# Mutating a minibinder against a general stress protein domain

The starting design is a helical minibinder of 83 residues, modelled with its second and fourth helices against the target, a general stress protein FMN-binding split barrel domain-containing protein. All structures and effects described here come from computation, not experiment.

Target sequence: MKKNDLVDKNAIERIQSILINTPTCMLISSLSKPNPSVCPMTVKTIDNDGALWFLSDKESEHYKNIEKDNDLLLTFTNNTDKQYLSIRGKGIHYESKGIIDKLLSQQDLKNNNLHTITILKVIINSAYYWDVNLKKSVTI

Starting binder: SAEELLDQLERVVDGAADELGGQIEALDILDDLFLAVENERQVERIDRLMRRLMRRATDPEVRAELEQLMRELRKMKRERRAQ

Predicted complex (target, then binder):
């Protein structure tokens, strides 16, 4: 059976509910290389199409990697609630200042180099959700 | 909602896009739309409205920003179709 690479509305709602409490992931880029790059990234918002939006940095290694090969793996871990989410997706960088400004918060102004700030959008191809306390795991 | 934003953008493009204030308002709506889009039909409607705005826009900075957004929309279209 061919896997569904698109996320449906029920899956989007499940992902949204997990992200409320677990917005930070490890983002893994350069998946085809022997030494993939791994960095922490915090989701700014999830849009109505289920895509994840992040603030990013044009000078980062993951930015450069994504521009060469935009296939990504994201892992979200909540050990307190025993909930885990793995997302495979495609990254797109947005350079529009207007969109960047819509995503910025006061905390972001303190934590980021505004000269190199950019946006990373991740379109979800597939996701795997696991909730150990409910003995439940699903491919989303 | 993306449908409401699209209707609003169309009204601005049809009514006020010859003036700088309308061009700036249209860009603000477009920024919200990139965060609100739900499906390919809406992406295509955004594309058409941006092209109509580009024909009317006179301010060089507005035109440059539209060109950037059009490039970004093309990337989104490519990745959505590759899914």
């Amino acid at each position: 059976m061919k896997k569904n690479d698109l996320v449906d509305k029920n899956a989007i709602e499940r992902i949204q509910s997990i992200l409320i409490n677990t917005p930070t992931c490890m983002l893994i880029s350069s998946l085809s290389k022997p030494n993939p790059s791994v960095c922490p990234m915090t989701v700014k918002t999830i849009d109505n199409d289920g895509a994840l939006w992040f603030l990013s940095d044009k000078e980062s290694e993951h930015y450069k990697n994504i521009e060469k090969d935009n296939d990504l793996l994201l892992t979200f871990t909540n050990n307190t609630d025993k909930q885990y989410l793995s997302i495979r997706g495609k990254g797109i960088h947005y350079e529009s200042k207007g969109i960047i400004d819509k995503l910025l918060s006061q905390q972001d102004l303190k934590n980021n180099n505004l000269h190199t700030i950019t946006i990373l959008k991740v379109i979800i191809n597939s996701a795997y959700y696991w909730d150990v306390n409910l003995k439940k795991s699903v491919t989303i | 909602s993306a449908e409401e934003l699209l209707d609003q953008l169309e009204r601005v493009v049809d009514g006020a896009a010859d003036e700088l204030g309308g061009q700036i308002e249209a860009l603000d709506i477009l920024d919200d739309l990139f965060l609100a889009v739900e499906n390919e039909r809406q992406v295509e409607r955004i594309d058409r409205l941006m092209r109509r705005l580009m024909r009317r826009a006179t301010d060089p900075e507005v035109r440059a920003e539209l060109e950037q957004l059009m490039r970004e929309l093309r990337k989104m279209k490519r990745e959505r179709r590759a899914q």

On binder helix 2, Asp28 and Asp32 form salt bridges with target Lys102, while Phe34 and Leu35 cover a patch that includes target Trp53, Tyr94, Ile99 and Leu103. Helix 4 follows the target's strand and loop from Ile92 to Ser96.

## Step 1: Val37→Asp + Leu69→His

Binder Val37, in a loop, grazes target Asn48 and Asp49, and Leu69, on helix 4, rests against target Ile99. The pair ranks far lower than the start and cannot be placed reliably. A carboxylate near Asp49 or a polar ring beside Ile99 could be responsible.

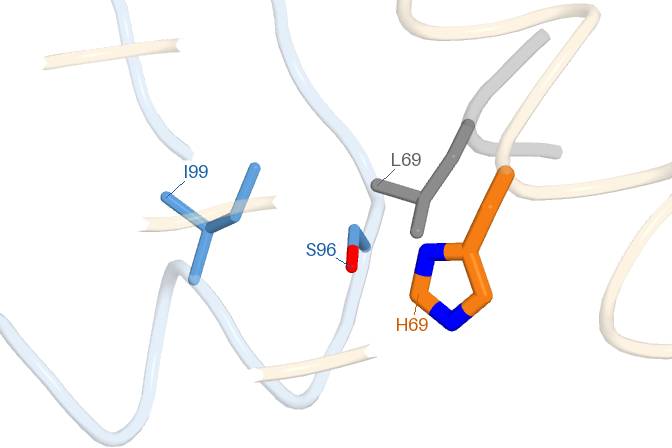
Leu69→His overlaid on the earlier pose near Ser96 and Ile99, with the old side chain gray, the new one orange and target residues blue. Only one of the repeated predictions is pictured each time, with dashes for its possible hydrogen bonds; only those that persist from model to model count as bonds in the text.

## Step 2: Leu69→Tyr

The leucine against target Ile99 now changes alone. Computed binding goes down, and the pose is uncertain. Tyrosine may be too bulky for the space.

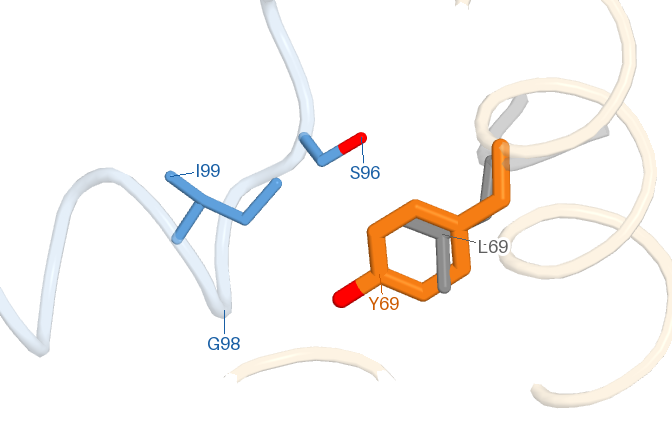
Leu69→Tyr near target Ser96, Gly98 and Ile99.

## Step 3: Asp28→Glu + Lys75→Met

Binder Asp28 pairs with target Lys102. Lys75, on helix 4, lies against target Ile92 and hydrogen-bonds to the His93 backbone. This variant is predicted to bind much worse, with no dependable pose. Methionine cannot make that side-chain hydrogen bond, though the longer acid may also contribute.

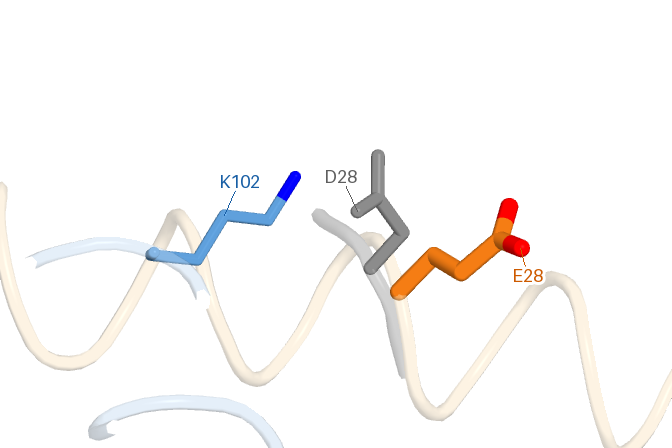
Asp28→Glu beside target Lys102.

## Step 4: Arg56→Lys + Gln83→Leu

Binder Arg56, on helix 3, has no lasting target contact, and the C-terminal Gln83 leans on target Ile123. The pair ranks far higher and becomes the running best.

Lys56 stays off the interface, and Leu83 only brushes Ile123. Elsewhere, binder Leu35 gains a backbone hydrogen bond with target Asn48, Lys75 reaches target Tyr94 and Glu79 reaches target Ile123. Leu35 and Leu69 loosen from target Leu103 and Ile99, and Glu79 loses its bond to target Asn70. The binder may be settling differently, but neither mutation can be credited alone.

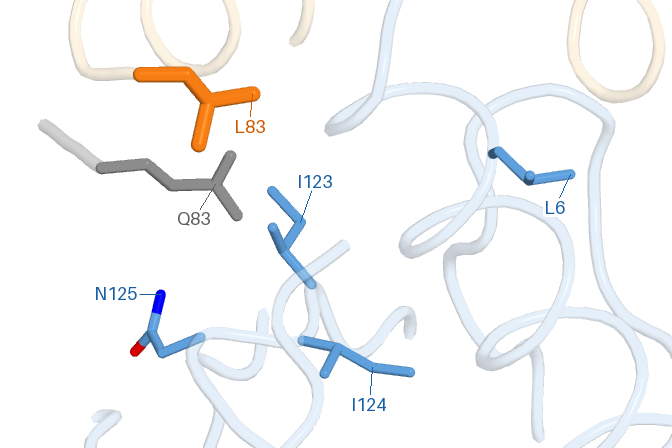
Gln83→Leu near target Leu6, Ile123, Ile124 and Asn125.

## Step 5: Glu38→Arg + Leu83→Tyr

Binder Glu38, in the loop after helix 2, touches target Asn48, while Leu83 skims target Ile123. Computed binding drops sharply. Arg38 forms a salt bridge with target Asp49 and Tyr83 sits against Ile123, but the backbone hydrogen bonds from binder Leu35 and Ala36 to Asn48 disappear. That loss may outweigh the new contacts.

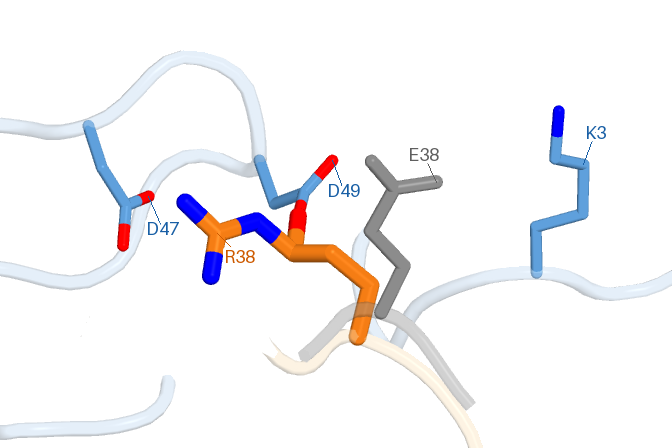
Glu38→Arg near target Lys3, Asp47 and Asp49, with the old binder overlaid on the new pose.

## Step 6: Leu69→Glu + Glu72→Ile

Binder Leu69 now lightly touches target Ser96 and Ile99. Glu72, on helix 4, lies along target Tyr94, Glu95 and Ser96, hydrogen-bonding to the backbone of the latter two. The combination is computed to be strongly unfavorable. Glu69 finds no stable partner, and Ile72 still touches Tyr94 and Ser96 but loses the hydrogen bonds. Either change could be costly.

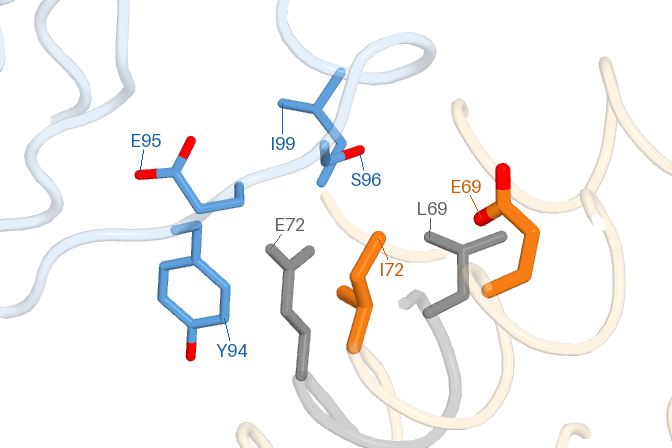
Leu69→Glu + Glu72→Ile near target Tyr94, Glu95, Ser96 and Ile99.

## Step 7: Glu72→Thr + Met76→Val

Binder Glu72 holds the target loop backbone, and Met76, one turn along, grazes target Tyr94 and Lys121. The variant ranks far lower. Thr72 keeps only Tyr94, Val76 meets target Ile92, and binder Leu35 loses its bond to target Asn48. Threonine's hydroxyl seems a poor substitute for the carboxylate, although valine may share the blame.

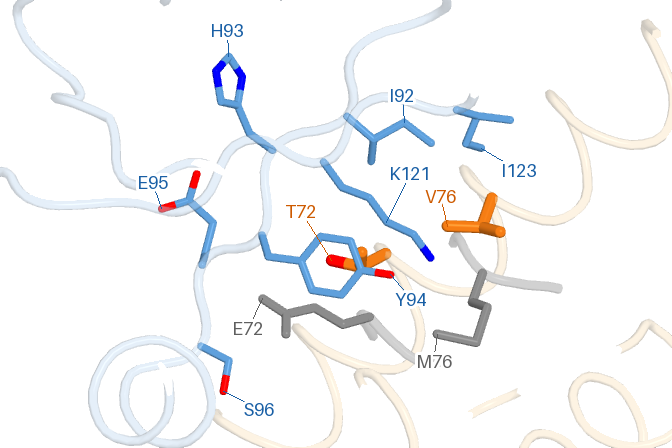
Glu72→Thr + Met76→Val beside target Ile92 through Ser96, Lys121 and Ile123.

## Step 8: Lys75→Arg

Binder Lys75 touches target Ile92 and Tyr94 and bonds to the His93 backbone. With arginine, the design is predicted to bind worse. The hydrogen bond and Ile92 contact survive, but the Tyr94 contact goes, suggesting that shape matters here as well as charge.

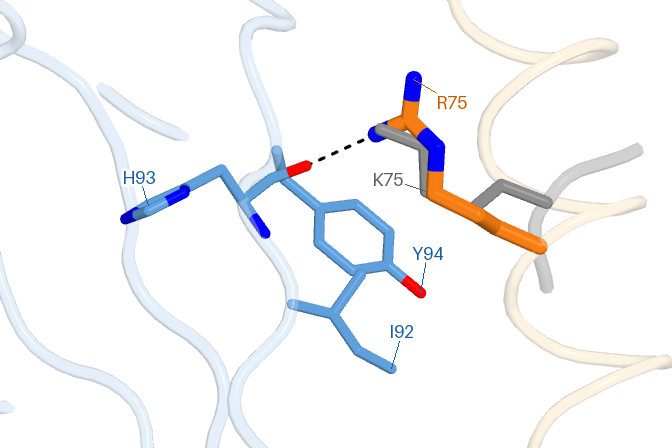
Lys75→Arg beside target Ile92, His93 and Tyr94.

## Step 9: Glu38→Met

The glutamate against target Asn48 changes alone this time. Computed binding goes down steeply, and the pose is unresolved. Together with step 5, this hints that the loop prefers an acid, though the contacts do not show why.

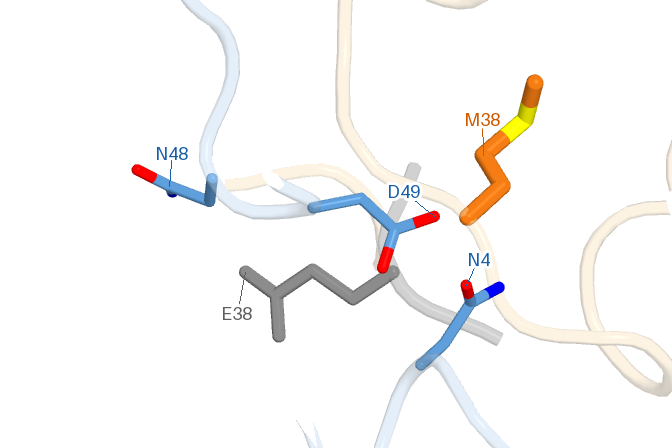
Glu38→Met near target Asn4, Asn48 and Asp49.

## Step 10: Glu72→Lys

This reverses the charge of the binder residue bonded to the backbone of target Glu95 and Ser96. It ranks far lower, without a trustworthy pose. Backbone NH groups probably need a hydrogen-bond acceptor here, and lysine's side chain is a donor.

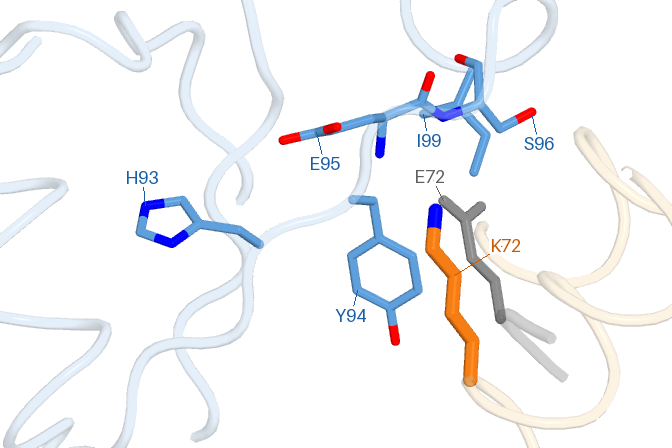
Glu72→Lys near target His93 through Ser96 and Ile99.

## Step 11: Glu72→Val

The same loop-binding glutamate becomes small and nonpolar. The mutation is computed to be highly unfavorable, and placement is again uncertain. Valine offers the target backbone no polar partner and tends to weaken helices.

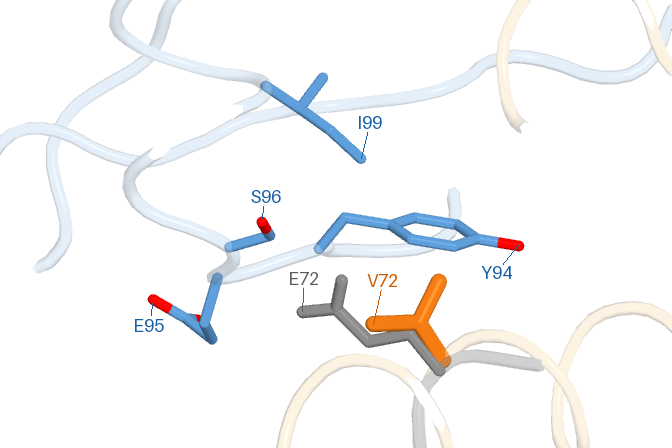
Glu72→Val overlaid on the earlier pose near target Tyr94, Glu95, Ser96 and Ile99.

## Step 12: Glu72→Arg + Met76→Val

Binder Glu72 again gives up its place on the target loop, and Met76 its light contact with target Tyr94 and Lys121. Predicted binding is much worse, with no reliable pose. Losing the carboxylate could explain this, so the effect of Val76 remains unknown.

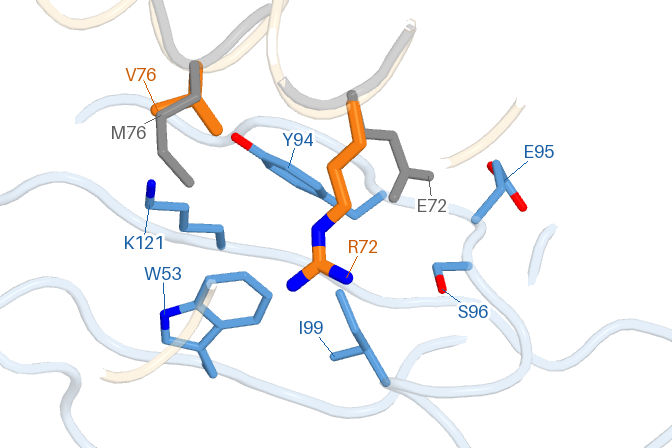
Glu72→Arg + Met76→Val overlaid on the earlier pose near target Trp53, Tyr94 through Ser96, Ile99 and Lys121.

## Step 13: Leu35→Phe

Binder Leu35 rests on target Trp53 and shares a backbone hydrogen bond with target Asn48. Computed binding goes up, making this the running best. Phe35 keeps both interactions and also reaches target Thr45, Ile99, Lys102 and Leu103, while binder Leu69 regains its fuller contact with Ile99. The ring likely fills a largely hydrophobic hollow that leucine leaves partly empty.

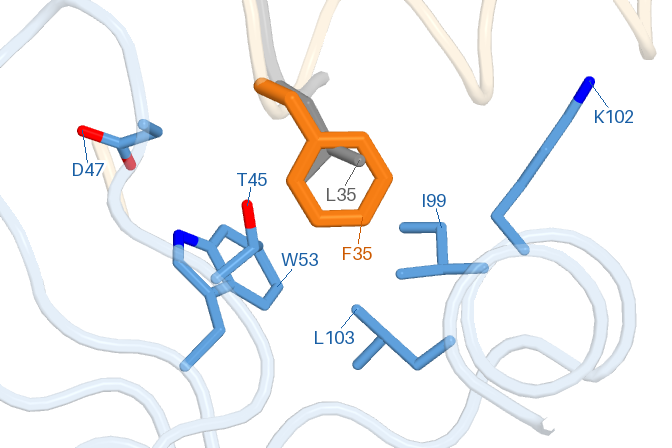
Leu35→Phe among target Thr45, Asp47, Trp53, Ile99, Lys102 and Leu103.

## Step 14: Glu67→Gln

Binder Glu67, on helix 4, has no persistent target contact. The ranking is essentially unchanged, so the running best keeps glutamate. Gln67 is also clear of the target, which probably explains why the charge matters little.

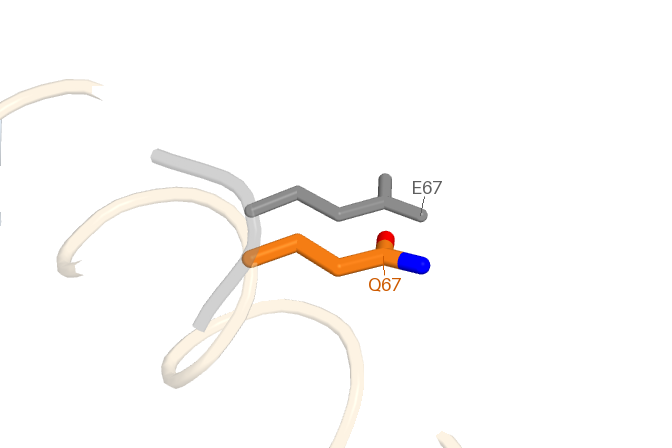
Glu67→Gln, with no target residue close enough to draw.

## Step 15: Phe34→Leu

Binder Phe34 lies against target Tyr94 and Ile99. The leucine variant is predicted to bind far worse, and its pose is in doubt. A smaller aliphatic side chain presumably cannot cover this surface as the ring does.

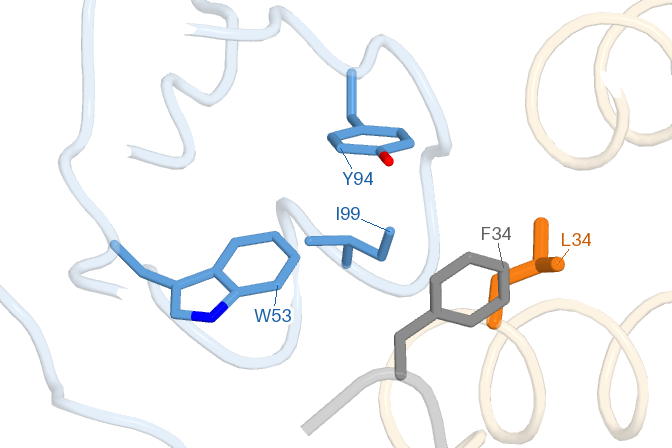
Phe34→Leu near target Trp53, Tyr94 and Ile99.

## Step 16: Glu72→Asp

Binder Glu72 currently touches target Tyr94 and Ser96 and bonds to the backbone of Glu95 and Ser96. Aspartate ranks higher and joins the running best.

Asp72 retains those backbone bonds and adds one to the Ser96 side chain. Binder Glu65 switches from Ser96 to the target Lys97 backbone, Leu69 meets Ser96, and the Met76 backbone bonds to Tyr94. The shorter acid may draw helix 4 closer while preserving the carboxylate that every other substitution here removes.

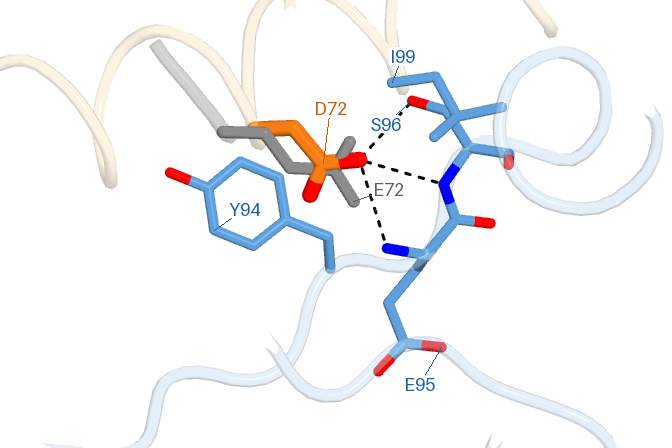
Glu72→Asp beside target Tyr94, Glu95, Ser96 and Ile99.

## Step 17: Arg81→Met

Binder Arg81, near the end of helix 4, just brushes target Asn4. Computed binding holds about level, and arginine stays. Met81 makes no lasting contact, so the original one probably contributes little.

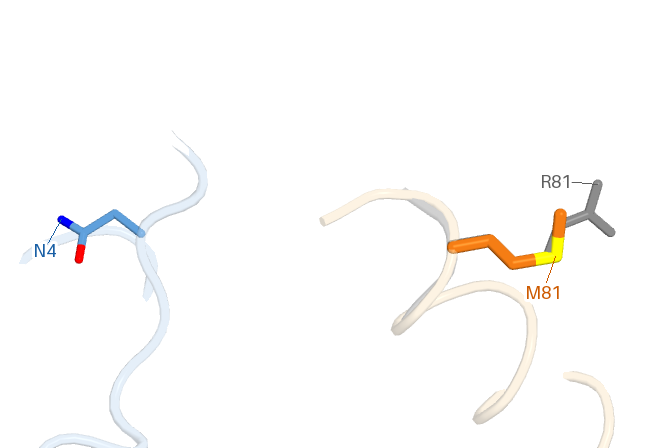
Arg81→Met near target Asn4.

## What this target wants from a binder

The overall best carries Leu35→Phe + Arg56→Lys + Glu72→Asp + Gln83→Leu. It ranks far higher than the start, and its interface is predicted with confidence.

Final binder: SAEELLDQLERVVDGAADELGGQIEALDILDDLFFAVENERQVERIDRLMRRLMRKATDPEVRAELEQLMRDLRKMKRERRAL

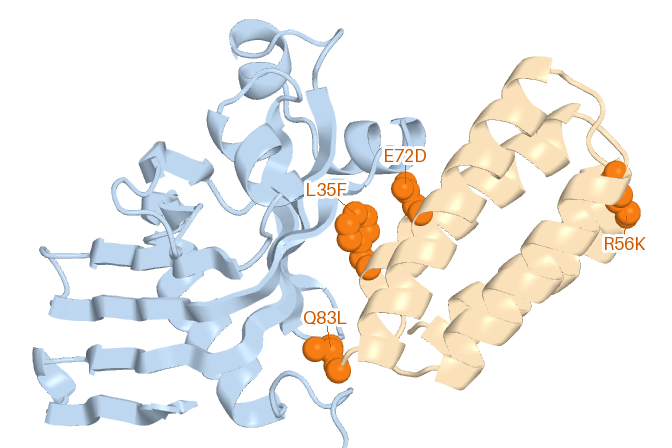
The final complex, with the target pale blue, the binder pale orange and side chains that differ from the start as orange spheres.

The predictions favor phenylalanine at binder positions 34 and 35, covering target Trp53, Tyr94, Ile99 and Leu103, with leucine at 69 beside Ile99. At 72 they favor a carboxylate, preferably aspartate, facing the backbone of target Glu95 and Ser96. Lysine suits 75, along target Ile92 to Tyr94, and glutamate suits 38, beside target Asn48.

Around this core, the model pairs binder Asp28 and Asp32 with target Lys102, Glu79 with target Lys121, and Arg80 with target Asp49, although none is tested alone. Lys56 and Leu83 are supported only as a pair, while positions 67 and 81 tolerate the changes tried.

The predictions argue against leucine at 34, tyrosine at 69, arginine at 75, methionine at 38 and nonacidic side chains at 72. They also suggest avoiding new contacts that come at the cost of the backbone hydrogen bonds to target Asn48.